Designing a minibinder against an AsnC family regulator

The target, an AsnC family transcriptional regulator from Oscillospiraceae: MEQLLKILENNARLPVEDIAAMLGKSPAEVSAMMDLARAQGLIKGYKTLVDWEKAGVDRVEAVIELHVSPKKSRGFDEIANTIASFDEVESVLLMSGGYDLQLVIKGKTFQEIALFVAKRLSPLDDVLSTATHFVLRTYKREGKLYQMDEIDERELL

The 93-residue starting binder: GSPSRKRVVEAGNVRLSIETAKVPSPDDDDDDEVTVVVLDIEVENPKEKPSKEDVRRLVRELREQLEELGVDEDEVEEVVDGFRAFAEELRKQ

The binder's third strand pairs with the target strand spanning Leu128 to Phe134, while its second helix lies against the target's helical surface from Phe110 to Ser122. All structures and binding changes here are computed, and none has been checked by measurement. Each mutant is built on the template, the best design so far, and compared with it.

1. Q: Binder Leu39 rests on target Phe110, Val43 pairs backbones with target Thr130, Val37 grazes target Leu136, and Pro26 has no steady partner. How do Pro26Met, Val37Ala, Leu39Met and Val43Ala change binding?

A: They erode predicted binding. Backbone pairing survives, but binder positions 39 and 41 both lose their grip on target Phe110, a plausible cause.

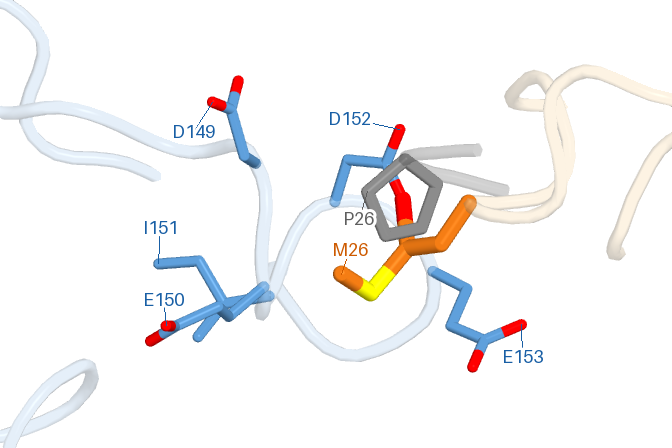
Pro26Met near target Asp149 to Glu153, with the old side chain gray, the new one orange and target residues blue. The close-ups each come from a single predicted structure, whose polar contacts are dashed; the text goes by what most predictions agree on, which may be fewer bonds.

2. Q: Binder Glu42 lies against target Ala131, while Val34 makes no lasting contact. Do Val34Ala and Glu42Gln, with Leu39Val and Val43Ala, make the binder stick better?

A: No, predicted binding worsens. Val39 only brushes target Phe110, and Gln42 only brushes target Ala131, suggesting looser packing along the strand.

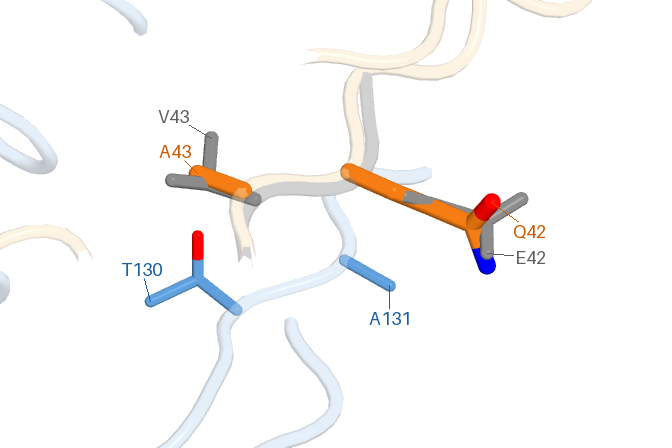
Val43Ala and Glu42Gln beside target Thr130 and Ala131.

3. Q: Binder Pro46 touches target Ser122, Leu90 touches target Ala118, and Glu78 has no steady partner. Does the Pro46Gln, Glu78Arg, Leu90Gly mutant retain less affinity than the template?

A: Yes, far less is predicted, and no reliable complex emerges. Glycine removes a packing side chain and may weaken the helix, though its effect is not isolated.

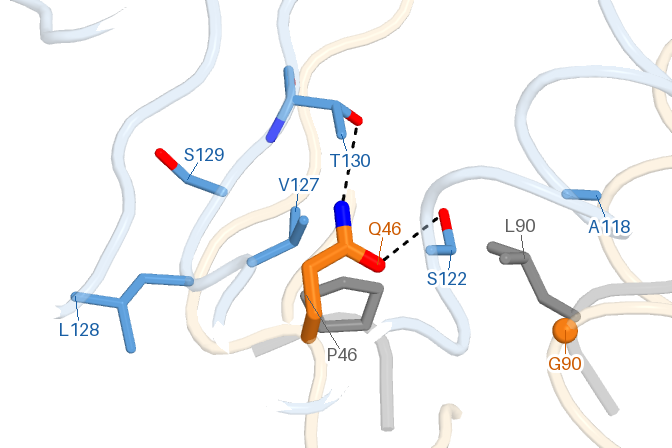
Pro46Gln and Leu90Gly with target Ala118, Ser122 and Val127 to Thr130.

4. Q: Binder Phe86 covers target Ala114, Val117 and Ala118. What does Phe86Met do alongside Pro26Arg and Leu39Ile?

A: The trio boosts predicted binding and becomes the template. Arg26 forms a salt bridge with target Asp51 and leans on Glu53. Met86 keeps target Ala114 and Val117, while binder Val79 takes over from position 39 on target Phe110. Pairing a positive charge with an acidic patch probably helps, but the credit is shared.

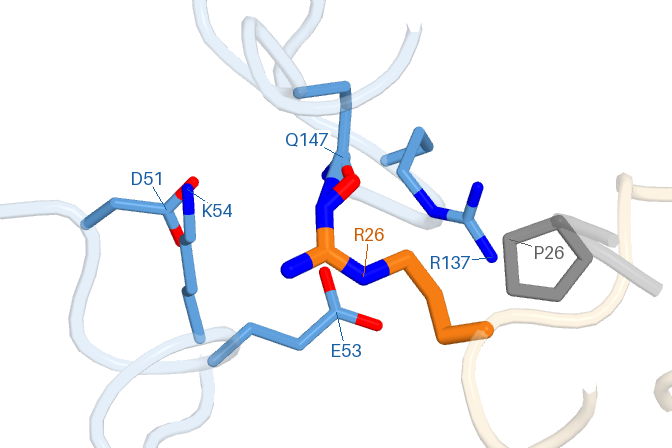
Pro26Arg near target Asp51, Glu53 and Arg137, with the old binder laid onto the new pose.

5. Q: Binder Pro46 sits against target Ser122. Does Pro46Ala tighten binding?

A: No, predicted binding stays roughly where it was. Alanine, which has the backbone NH that proline lacks, gains a backbone hydrogen bond with target Leu128 and touches Val127. Added loop flexibility may offset these gains.

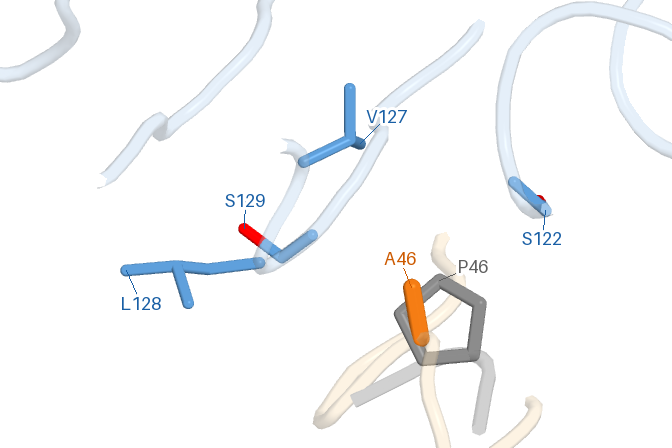
Pro46Ala beside target Ser122, Val127 and Leu128.

6. Q: Binder Asp40 packs against and hydrogen-bonds to target His133, Ala85 meets target Gln111 and Leu115, and Val23 and Gly82 make glancing contacts. Does combining Val23Ile, Asp40Glu, Gly82Gln and Ala85Val cost affinity?

A: Yes, predicted affinity falls sharply. Despite some new contacts, binder Ile41 and Val79 leave target Phe110, and Val36 leaves target Leu136. Larger side chains at 82 and 85 may wedge the helices apart.

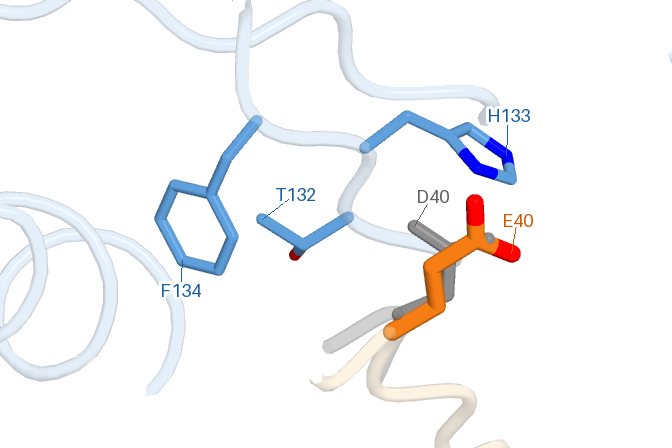
Asp40Glu beside target Thr132, His133 and Phe134.

7. Q: The binder's terminal Gln93 rests on target Pro123. How does Gln93Leu affect binding?

A: It leaves predicted binding about as is. Leucine also reaches target Ser122, but extra packing at a chain end may be worth little.

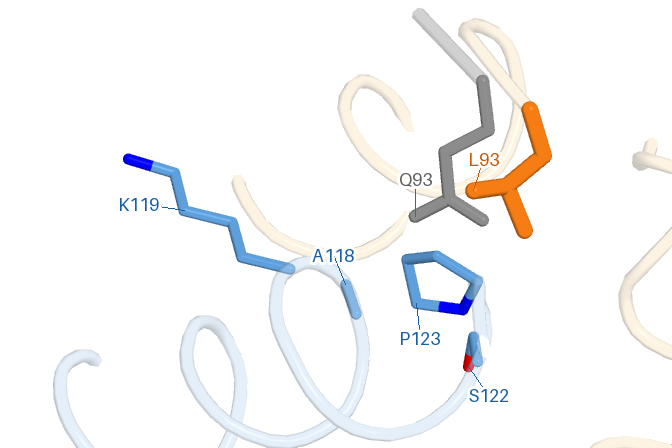
Gln93Leu near target Ser122 and Pro123.

8. Q: Binder Ile39 skims target Thr132 and Phe134. Does the reversion Ile39Leu help?

A: No, modelled binding hardly moves. Leu39 regains target Phe110 as binder Val79 loses it, apparently an even trade. This points to Arg26, Met86 or both as the source of mutant 4's gain.

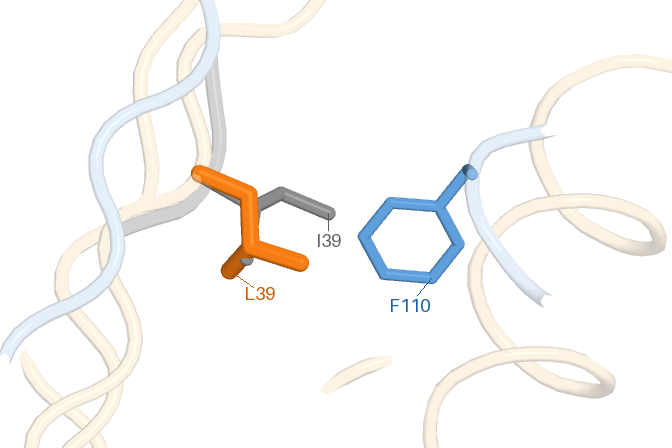
Ile39Leu beside target Phe110.

9. Q: Binder Val38 lies against target Leu136. Does the Val38Gly mutant retain less affinity?

A: No, it is predicted to hold more, and becomes the template. Gly38 hardly reaches target Leu136, but binder Val23 now meets target Arg137, and Arg26 hydrogen-bonds to the backbone of target Tyr146. Removing bulk may let neighbouring parts of the binder settle closer.

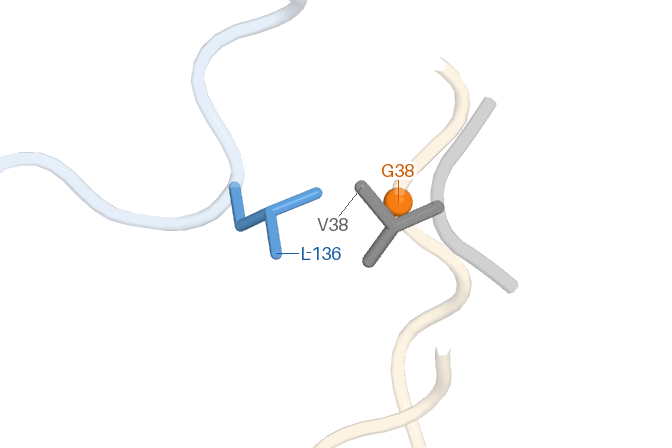
Val38Gly beside target Leu136.

10. Q: Binder Asn45 shares a backbone hydrogen bond with target Leu128. What does Asn45Glu do to binding?

A: It severely erodes predicted binding. The bond persists and Glu45 adds packing against target Leu128, but binder Pro46 loses target Ser122. These contacts scarcely explain so large a drop; repulsion from target Asp125 is one possibility.

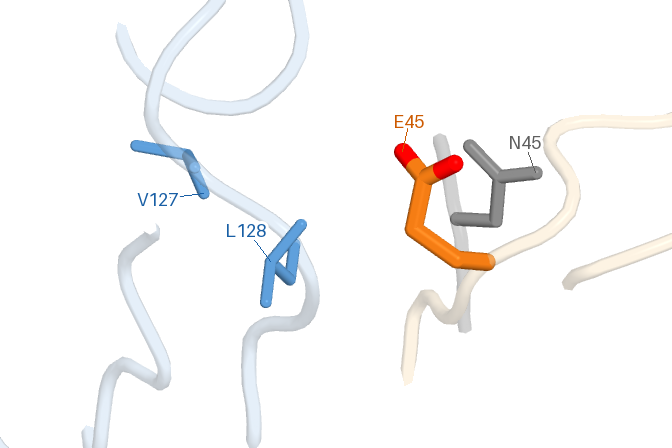
Asn45Glu beside target Val127 and Leu128.

11. Q: Binder Phe83 grazes target Phe110, near Ala85 on target Gln111 and Leu115. Do Phe83Lys and Ala85Leu, with Asn45Leu and Gln93Phe in the loops, improve binding?

A: No, the prediction is far worse, with no dependable binding arrangement. A charge beside a hydrophobic patch and crowding at binder position 85 are both suspects.

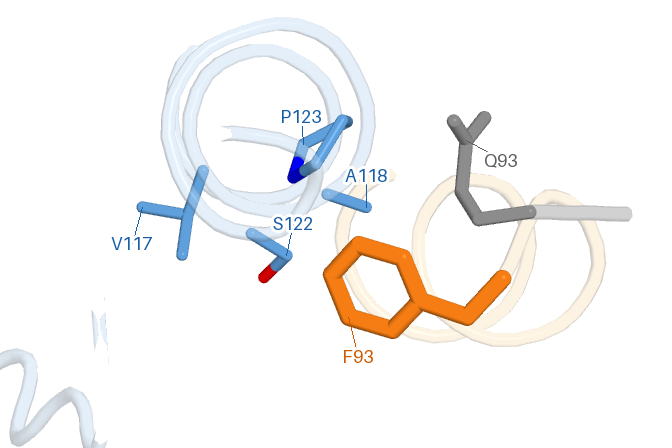
Gln93Phe near target Val117, Ala118, Ser122 and Pro123, with the mutant laid onto the template's pose.

12. Q: Binder Pro24, Asp40 and Val43 hydrogen-bond to target Arg137, His133 and Thr130, respectively. Does the Pro24Leu, Asp40His, Val43His mutant lose affinity?

A: Yes, the computed loss is large, and the binder cannot be placed with confidence. Two bulky histidines may fit poorly along the paired strands.

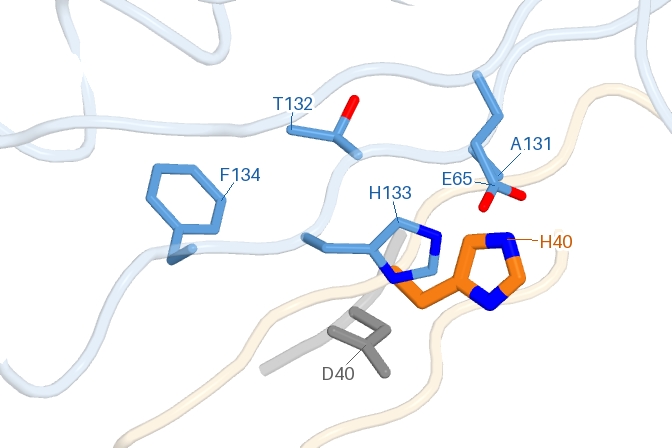
Asp40His near target Glu65 and Ala131 to Phe134, with the mutant laid onto the template's pose.

13. Q: Binder Asp40 contacts target His133, Val79 target Phe110, Glu89 target Ala118 and Lys119, and Gln93 target Pro123. How do Asp40Thr, Val79Tyr, Glu89Gln and Gln93Asn change binding?

A: They boost predicted binding, and all four enter the template. Thr40, Tyr79 and Gln89 keep the same packing partners, while Asn93 hydrogen-bonds to the backbone of target Ala118. That bond, or an aromatic partner for target Phe110, could explain the gain, but neither is tested alone.

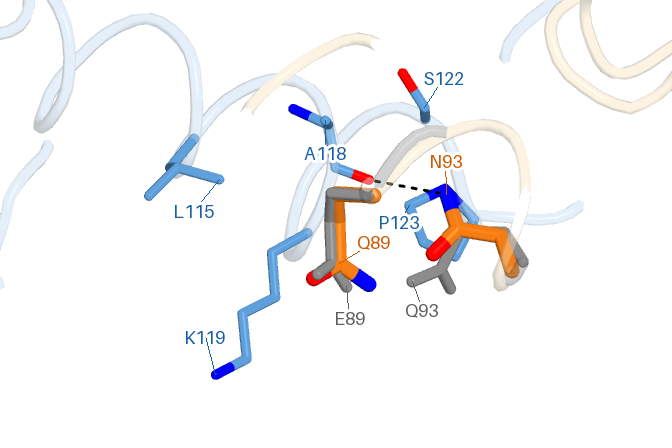
Glu89Gln and Gln93Asn near target Ala118, Lys119 and Pro123.

14. Q: Binder Ile41 touches target Phe110, while Met86 and Leu90 cover target Ala114, Val117 and Ala118. Do Ile41Ser, Met86Phe and Leu90Arg make the binder stick better?

A: No, modelled binding is much worse, and no convincing complex forms. Earlier templates accommodate Phe86, so polar replacements for two hydrophobic side chains are the likelier cause.

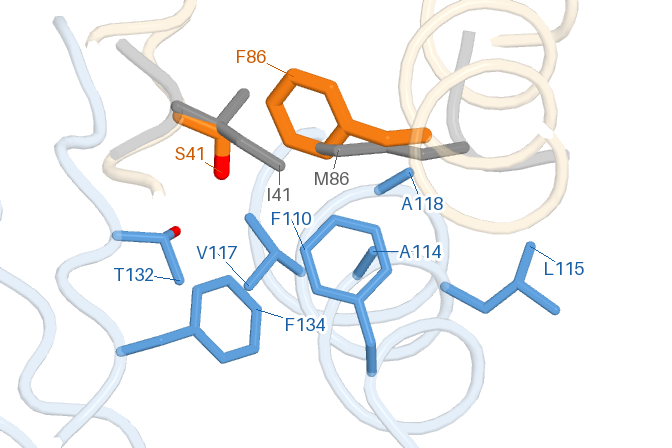
Ile41Ser and Met86Phe near target Phe110, Ala114 and Thr132, with the mutant laid onto the template's pose.

15. Q: Binder Ile41, Pro46, Ala85 and Leu90 all touch the target's helical surface. Do Ile41Leu, Pro46Ser, Ala85Asp and Leu90Tyr leave less affinity?

A: Yes, less is predicted. Asp85 and Tyr90 hydrogen-bond to target Gln111 and Ser122, but binder positions 39 and 41 lose target Phe110, and Lys47 loses its salt bridge to target Asp125. The new bonds apparently cannot compensate.

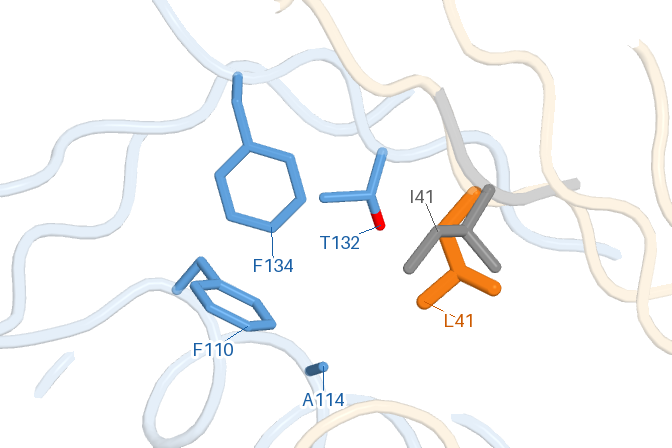
Ile41Leu among target Phe110, Ala114, Thr132 and Phe134.

16. Q: Binder Val43 pairs with target Thr130, Gly82 skims the target helix, and Leu90 rests on target Ala118. What do Val43Asn, Gly82Ser and Leu90Trp do?

A: They leave predicted binding about level. Ser82 hydrogen-bonds to the backbone of target Gln111, and Trp90 to target Ser122. Binder Lys47 trades its salt bridge for new bonds to the target backbone, and Asn45 unpairs from target Leu128, so gains and losses may cancel.

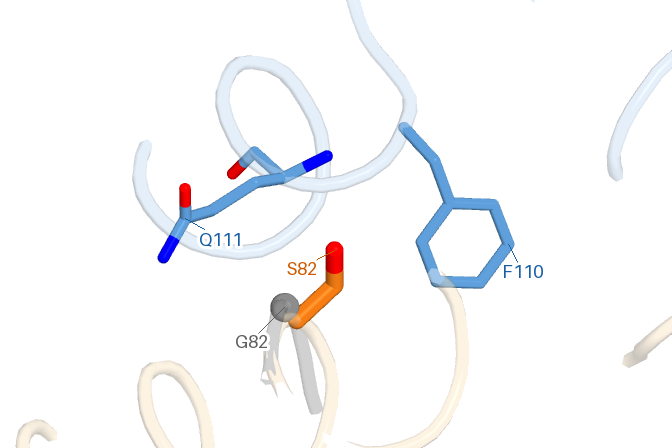
Gly82Ser beside target Phe110 and Gln111.

17. Q: Binder Arg26 now forms salt bridges with target Asp51 and Glu53, while Glu42, Pro46 and Asn93 contact target Ala131, Ser122 and Ala118, respectively. Do Arg26Glu, Glu42Asn, Pro46Ala and Asn93Leu strengthen binding?

A: No, predicted binding weakens. Glu26 loses both bridges and puts a negative charge beside target Glu53, while binder Val23 and Pro24 release target Arg137. Charge reversal is the likeliest cause, though losing the Asn93 hydrogen bond may contribute.

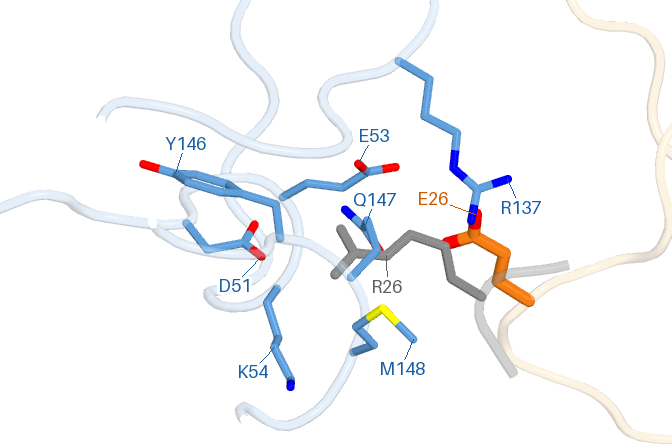
Arg26Glu near target Asp51, Glu53, Arg137 and Tyr146 to Met148.

The best design is mutant 13, predicted to bind far better than the start through a confidently modelled interface. It carries Pro26Arg, Val38Gly, Leu39Ile, Asp40Thr, Val79Tyr, Phe86Met, Glu89Gln and Gln93Asn.

Its sequence: GSPSRKRVVEAGNVRLSIETAKVPSRDDDDDDEVTVVGITIEVENPKEKPSKEDVRRLVRELREQLEELGVDEDEVEEYVDGFRAMAEQLRKN

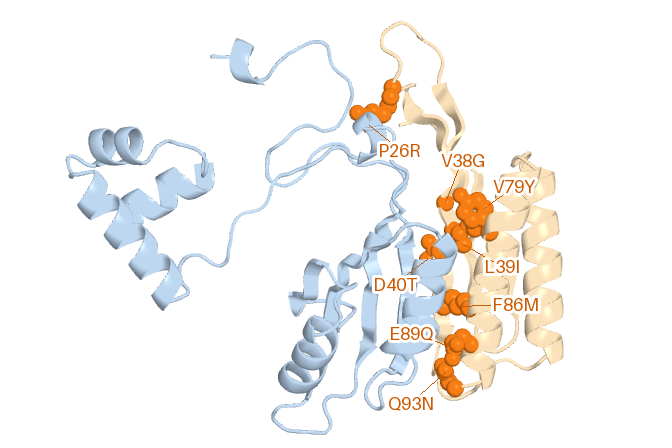
The final complex, with the target pale blue, the binder pale orange and side chains that differ from the start as orange spheres.

For this target, the predictions favor backbone pairing through binder positions 41, 43 and 45, supported by hydrophobic packing. Binder Ile39, Ile41 and Tyr79 gather around target Phe110, while Met86 and Leu90 cover target Ala114, Val117 and Ala118. They also favor arginine at binder position 26, facing target Asp51 and Glu53, and glycine at 38, the only substitution that helps when tested alone.

They argue against glutamate at binder position 45. Less certainly, since these substitutions come in groups, they disfavor a negative charge at 26, anything larger than alanine at 85, glycine or arginine at 90, and any trade that gives up packing around target Phe110 for extra hydrogen bonds.